Notes on a minibinder for a GCN5 family acetyltransferase

The target was a GCN5 family acetyltransferase from Vibrionaceae, or possibly one domain of it. Its site comprised the N-terminal strand, a nearby loop and one face of a helix. All structures and changes in binding described here were computed, and none was checked by measurement.

Target sequence: MKSVMRLETPRLILRQLNENDATFVNALYNTEGFLTFVGDKNIRSDIDAAVYLRSTLLPMYKQPYMGLLAVEEKVTGKPVGICGLIKRDTLDDIDLGYGFFPEYQGNGFGKEAAEAMLDIARKTLAVSQVVAITHPTNSKSLKLLDNLGFQFQGQKADDPELVLLQLTF

Starting binder, 78 residues: MQKNYNVTIYNEPLPNGEAELVILLEGKEIERGPAIPLTEEEILKIVLRVRKKYFGDTTPFYYFASGKTSILNVIFRQ

Computed backbone of the complex, before any changes:
């Protein structure tokens, strides 16, 4: 059996992505918010999305509890976004990542998914803090991070167009 | 207040080479039965059954498992 990670919250299921999620990834990564604030990953087809899954998203799952998970709404069974913990070689701390289709924003899904991931970080991984990285003009991301209790730390040292926020447990 | 409960699930080897499924809640045995392979599908079935029987139909949970997992720990938040 390959590794598996699963979370259930009151309204959501968080599960690992797989290559059958290519259409979902293609759609999500081409939303205006992703293109503007995450960057254009040059995903132009479901085939491109499958390559991106295999090369970038799925390898994160090699580390227990790491990687961006598909966030599904229980009542519809449909994926509405991604959320997860990321271990980057360039950072000492794990970071919280997320992104949702516009029609699924503003209803608390981001907070619900993120709180579940932060509980894993605090209680199971037992880290003392988690960071998040975002554009200073991404007001929705900053609002979510503020609601989660993250505090502004300054510009990201290796990319001053981004800001770093931190949640200490 | 929300609290984390650790449920531990594993197949206990028997002297005759067979095994039994054991389920612990916070270290205390709450269930024993026929051994079940800890595949991805069977793990989810066990976790959902445990949730329904010992917690509630909507109780949040999480777990991680791999091919090396012989002892599964599931965290339920209640």
């Amino acid at each position: 059996m390959k590794s598996v990670m699963r979370l259930e919250t009151p309204r959501l299921i968080l599960r690992q992505l797989n290559e059958n999620d290519a259409t979902f990834v293609n759609a999500l990564y081409n939303t205006e918010g992703f293109l503007t604030f995450v960057g254009d990953k040059n995903i132009r087809s479901d085939i491109d999305a499958a390559v991106y899954l295999r090369s970038t998203l799925l390898p994160m799952y090699k580390q227990p509890y790491m990687g961006l998970l598909a966030v599904e709404e229980k009542v519809t069974g449909k994926p509405v976004g991604i959320c997860g913990l990321i271990k980057r070689d360039t950072l000492d701390d794990i970071d919280l990542g997320y992104g949702f289709f516009p029609e699924y924003q503003g209803n608390g899904f981001g907070k619900e998914a993120a709180e579940a991931m932060l509980d894993i970080a605090r209680k199971t991984l037992a880290v003392s803090q988690v960071v998040a990285i975002t554009h200073p003009t991404n007001s929705k991301s900053l609002k979510l991070l503020d609601n989660l209790g993250f505090q502004f730390q300054g510009q990201k040292a290796d990319d001053p167009e981004l800001v770093l926020l931190q949640l200490t447990f | 207040m929300q609290k984390n409960y650790n449920v531990t699930i594993y197949n206990e080897p028997l002297p005759n080479g067979e095994a039994e499924l054991v389920i612990l809640l916070e270290g205390k045995e709450i269930e024993r039965g026929p051994a079940i392979p800890l595949t991805e599908e069977e793990i989810l079935k066990i976790v959902l059954r445990v949730r329904k029987k010992y917690f509630g139909d909507t109780t949040p949970f999480y777990y991680f498992a791999s091919g090396k997992t012989s002892i599964l720990n599931v965290i339920f938040r209640q």

The binder's fourth strand paired with the target's N-terminal strand through backbone hydrogen bonds to target Val4, Arg6 and Glu8. Each trial modified the current lead, the best design up to that point.

Trial 1 compared Y62W with the starting design, and binding was predicted to be weaker. Binder Tyr62, on the fourth strand, had nestled among target Leu7, Tyr65, Ile120 and Thr124, hydrogen bonding to the last. The variant could not be placed reliably, but the larger indole may have crowded this pocket. Tyr62 stayed.

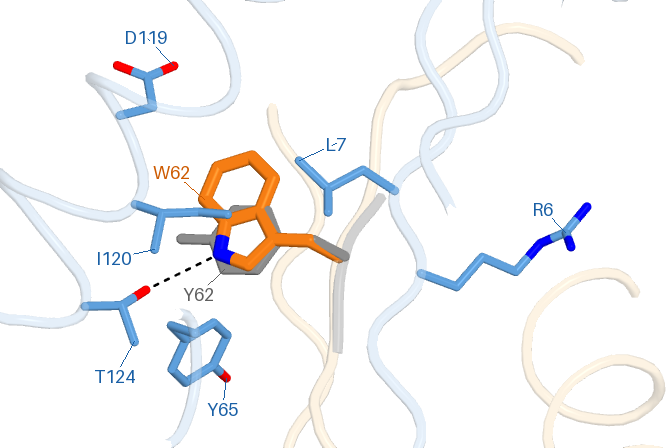
Y62W, with the old side chain in gray, the new one in orange, and target residues including Leu7, Tyr65, Ile120 and Thr124 in blue. These views use one predicted model apiece and draw its polar contacts as dashes; some don't hold up in repeat predictions, and the text doesn't count them.

With R51Y included in trial 2, the binder was expected to underperform the current lead. Binder Arg51, on the helix, had formed a salt bridge with target Glu8, despite lying near target Lys74. The new pose was uncertain, though a neutral tyrosine could not supply that charge pairing. Arg51 was kept.

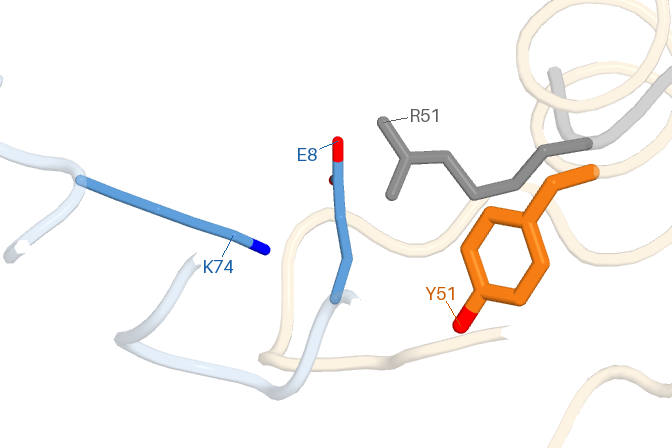
R51Y laid onto the earlier design's pose, near target Glu8 and Lys74.

The F61I variant of trial 3, modelled with the target, seemed a weaker binder. Binder Phe61, on the fourth strand, had rested against target Arg6 and Glu8. No dependable pose emerged for isoleucine, which perhaps covered these long side chains less well than a flat ring. The mutation was dropped.

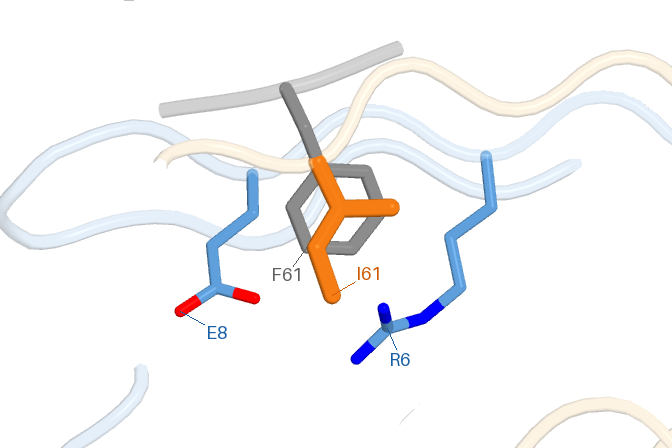
F61I beside target Arg6 and Glu8.

Trial 4 set N4W against the current lead, and predicted binding was stronger. Binder Asn4, on the first strand, had hydrogen bonded to target Asp119 and touched Lys123. Tryptophan gave up the bond and lay against both residues. Its broad ring probably compensated for this, and for lost packing of binder Phe61 with target Arg6 and binder Arg77 with target Asp119. Trp4 was carried forward.

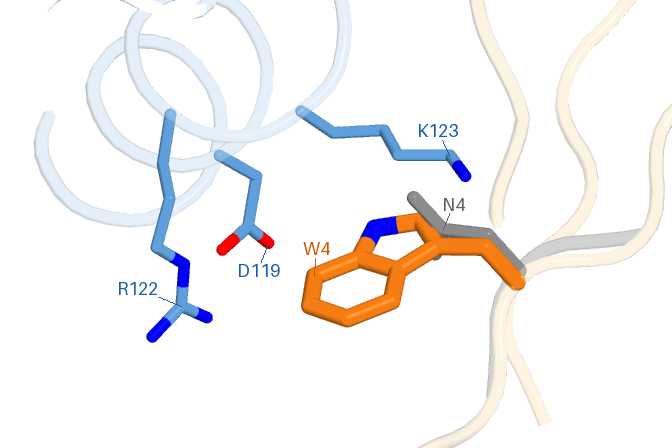
N4W with target Asp119, Arg122 and Lys123.

With L38M in trial 5, the binder was expected to outbind the current lead. This binder loop residue only grazed target Met1, both before and after, so the contacts did not explain the gain. Met38 was adopted.

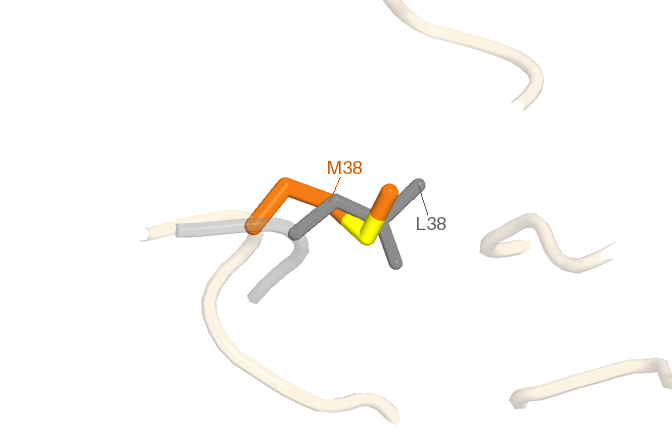
L38M, with no target residue close enough to be drawn.

The modelled I75V variant of trial 6 seemed no different as a binder. Binder Ile75, on the fifth strand, had brushed target Thr124, and valine brushed Lys123 as well. Binder Trp4 gained contact with target Arg122, and binder Arg77 with target Asp119, without evident benefit. The current lead kept Ile75.

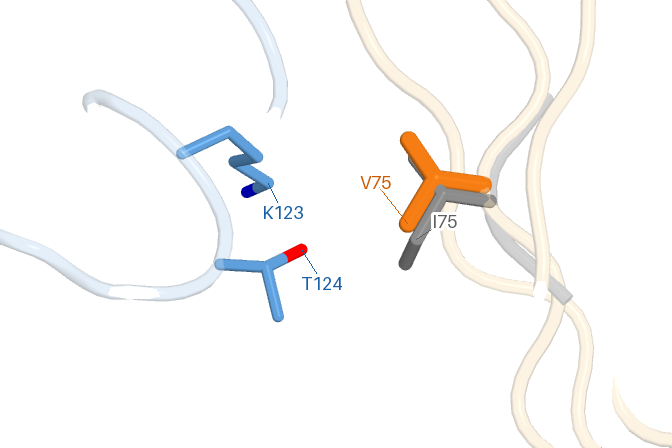
I75V near target Lys123 and Thr124.

Trial 7 compared W4D with the current lead, and predicted binding was far weaker. The ring covering target Asp119 and Lys123 was removed, and the complex could not be modelled with confidence. Repulsion from Asp119 may have compounded the lost packing. Trp4 stayed.

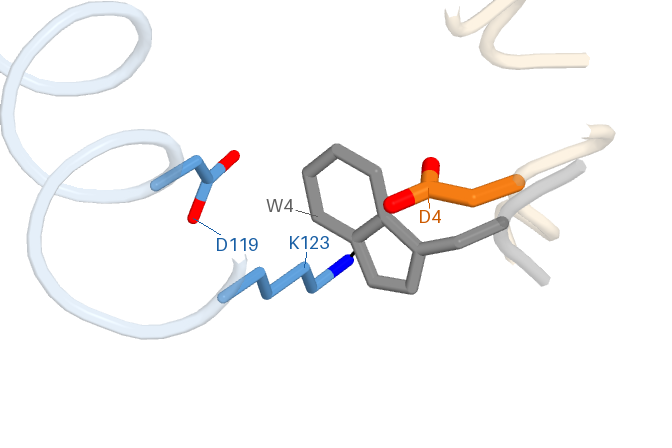
W4D with target Asp119 and Lys123.

With W4E in trial 8, the binder was expected to fall far below the current lead. Again no reliable pose resulted. A longer acidic side chain was no substitute for the ring, consistent with the same charge conflict at target Asp119. The mutation was discarded.

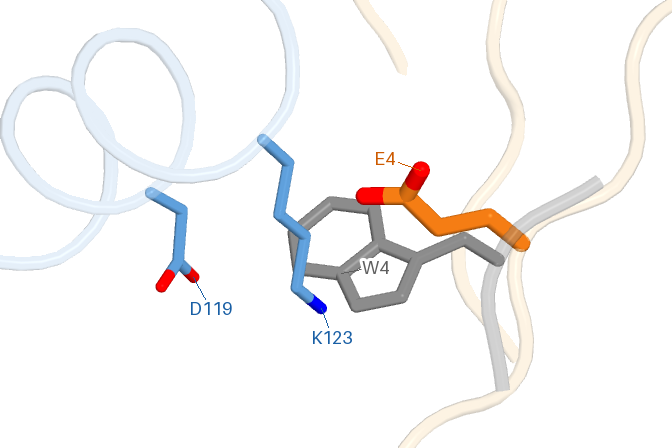
W4E with target Asp119 and Lys123.

The S66D variant of trial 9, modelled in complex, appeared to bind more strongly. Binder Ser66, at the end of the fourth strand, had sat against target Ser3. Aspartate only skimmed target Met1 and Ser3, and binder Gly67 lost its backbone hydrogen bond to Met1. These thinner contacts did not account for the improvement. Asp66 joined the current lead.

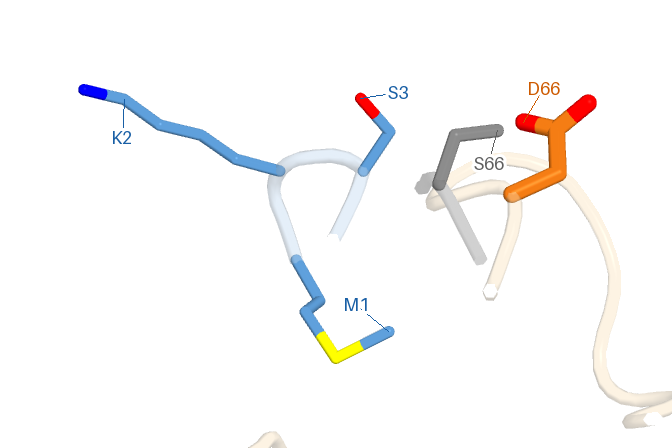
S66D near target Met1, Lys2 and Ser3.

Trial 10 set F64V against the current lead, and computed binding was far weaker. Binder Phe64, on the fourth strand, had spanned target Ser3, Pro64 and Tyr65. Valine touched target Met5 and Tyr65, while binder Tyr62 lost contact with Tyr65. The short side chain apparently could not bridge the same stretch between N-terminus and loop. Phe64 was retained.

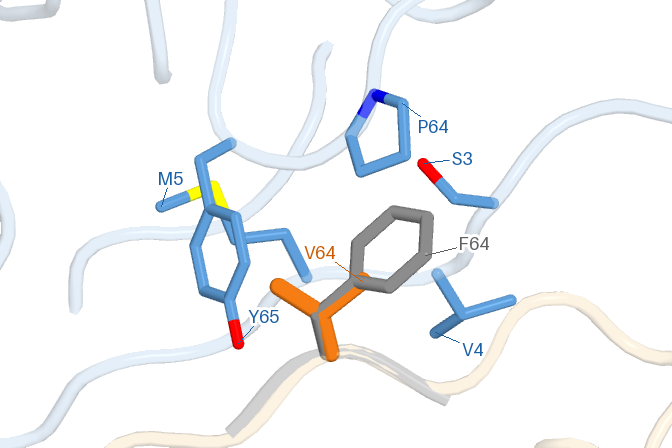
F64V among target Ser3, Met5, Pro64 and Tyr65.

With W4N+Y62F in trial 11, the binder was expected to trail the current lead by a wide margin. Binder Trp4 had by then covered target Asp119, Arg122 and Lys123, whereas asparagine scarcely reached Lys123. Binder Phe62 kept the pocket contacts and added target Met5, but lacked the hydroxyl that had bonded to Thr124. Binder Phe61 and Phe64 gained contacts with target Arg6 and Met5, respectively. Trial 4 suggested that removing tryptophan contributed to the decline, but Y62F was never tested alone. Neither mutation was kept.

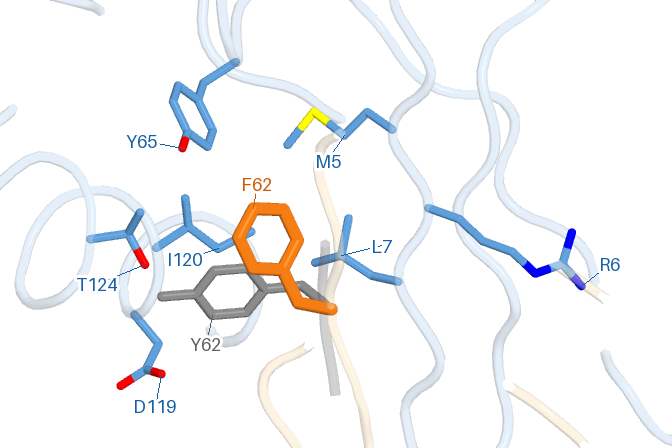
Y62F among target Met5, Leu7, Tyr65, Ile120 and Thr124.

The modelled S70G variant of trial 12 seemed a stronger binder. Binder Ser70, on the fifth strand, had made no consistent target contact, and glycine only brushed target Met1. Elsewhere, binder Met38 settled against target Met1, binder Tyr63 reached target Met5, and the backbone of binder Gly67 hydrogen bonded to target Ser3. Glycine may have let the neighbouring structure fit more closely. It was carried forward.

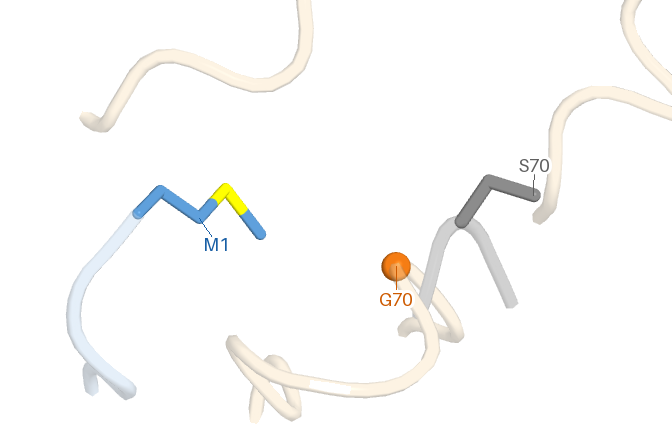
S70G near target Met1.

Trial 13 compared Q2Y with the current lead, and predicted binding was far weaker. Neither residue at this binder loop position held a lasting target contact. Binder Met38 and Tyr63 lost their packing with target Met1 and Met5, but the size of the drop was otherwise unexplained. Gln2 stayed.

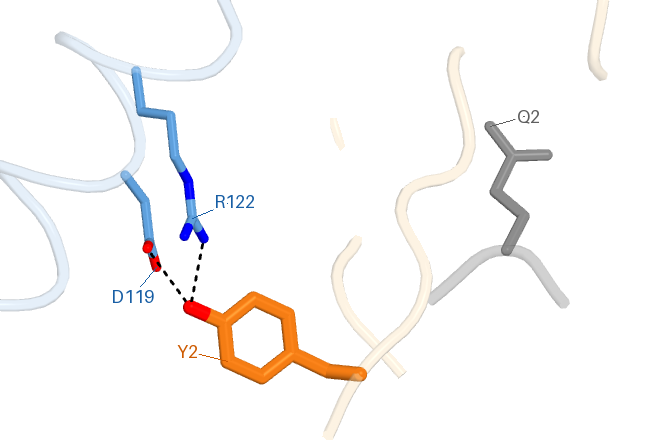
Q2Y, with the old binder laid onto the new pose, near target Asp119 and Arg122.

With F61Y+I75V in trial 14, the binder was expected to outbind the current lead. Binder Phe61 had been engaging only target Glu8. Tyrosine preserved that backbone pairing, lay along target Arg6, Leu7 and Glu8, and added hydrogen bonds to Arg6 and Glu8. Binder position 75 still only grazed target Thr124, and binder Tyr63 lost contact with target Met5. Since I75V alone had been neutral on an earlier lead, the gain probably came from tyrosine, whose hydroxyl suits charged neighbours. Both mutations were adopted.

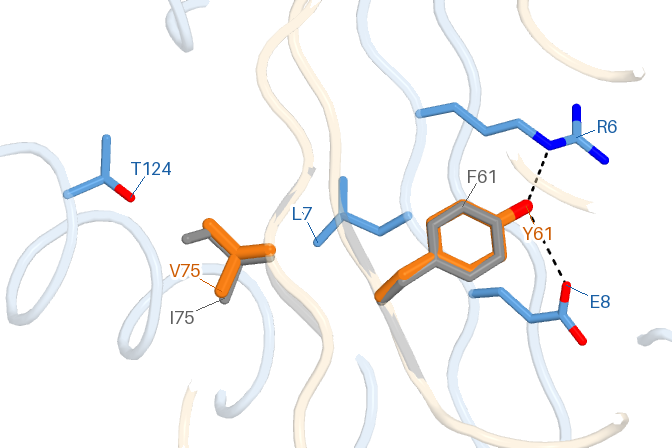
F61Y+I75V with target Arg6, Leu7, Glu8 and Thr124.

The Y62T variant of trial 15, modelled with the target, appeared to bind more weakly. Binder Thr62 still touched target Leu7 and Ile120 but no longer reached Tyr65 or Thr124, and the hydrogen bond was gone. Binder Tyr63 gained contact with target Val4. Threonine probably underfilled the pocket that tryptophan may have overfilled. Tyr62 remained.

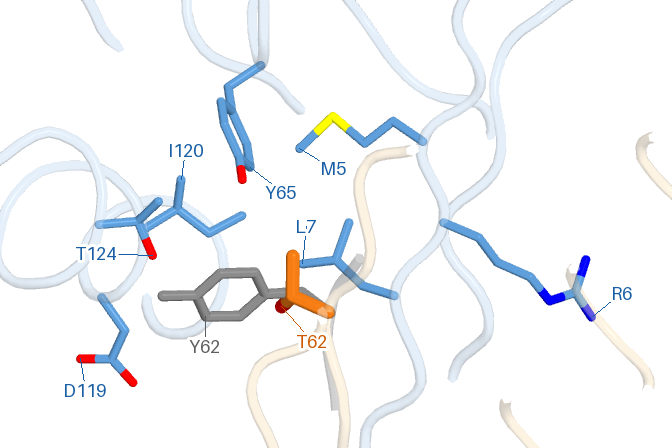
Y62T among target Leu7, Tyr65, Ile120 and Thr124.

Trial 16 set P60N+Y61L against the current lead, and computed binding was far weaker. Binder Pro60, in the loop before the fourth strand, had skimmed target Glu8, while asparagine rested against target Thr9. Binder Leu61 retained the backbone bond to target Glu8 but none of tyrosine's other interactions, and binder Tyr62 lost contact with target Tyr65. Loss of the ring was a plausible cause, as with F61I, though replacing a rigid proline could also have mattered. Both mutations were rejected.

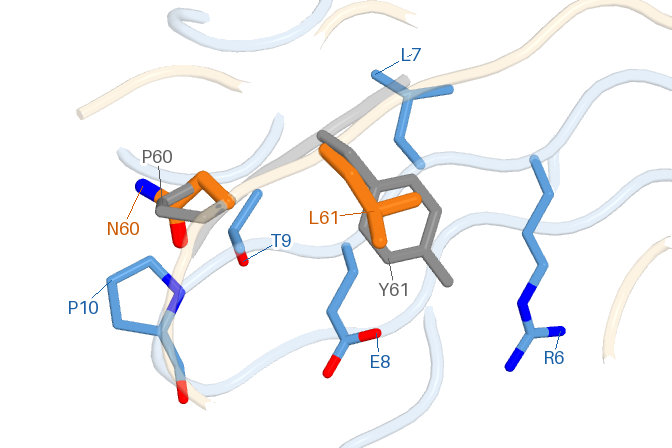
P60N+Y61L along target Arg6, Leu7, Glu8, Thr9 and Pro10.

The best design overall came from trial 14 and carried N4W+L38M+F61Y+S66D+S70G+I75V. It was predicted to bind far more strongly than the start, with a confidently modelled interface.

Final binder: MQKWYNVTIYNEPLPNGEAELVILLEGKEIERGPAIPMTEEEILKIVLRVRKKYFGDTTPYYYFADGKTGILNVVFRQ

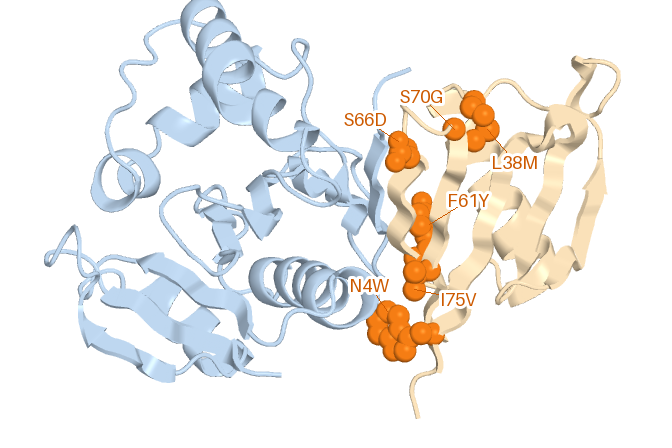
The final complex, with the target in pale blue, the binder in pale orange and the side chains that differ from the start as orange spheres.

The predictions favored a binder strand paired with target Val4, Arg6 and Glu8 and carrying well-fitted aromatic side chains. These were tyrosine at binder position 61 for target Arg6 and Glu8, tyrosine at 62 for the pocket between target Leu7 and Thr124, and phenylalanine at 64 to reach target Pro64 and Tyr65. They also favored binder Trp4 across target Asp119 and Lys123, and binder Arg51 opposite target Glu8. Binder Met38, Asp66 and Gly70 helped near the target's N-terminus for less certain reasons, while position 75 accepted isoleucine or valine. On the binder, the predictions argued against acids at 4, aliphatic replacements at 61 or 64, a much larger or smaller residue at 62, and tyrosine at 2 or 51.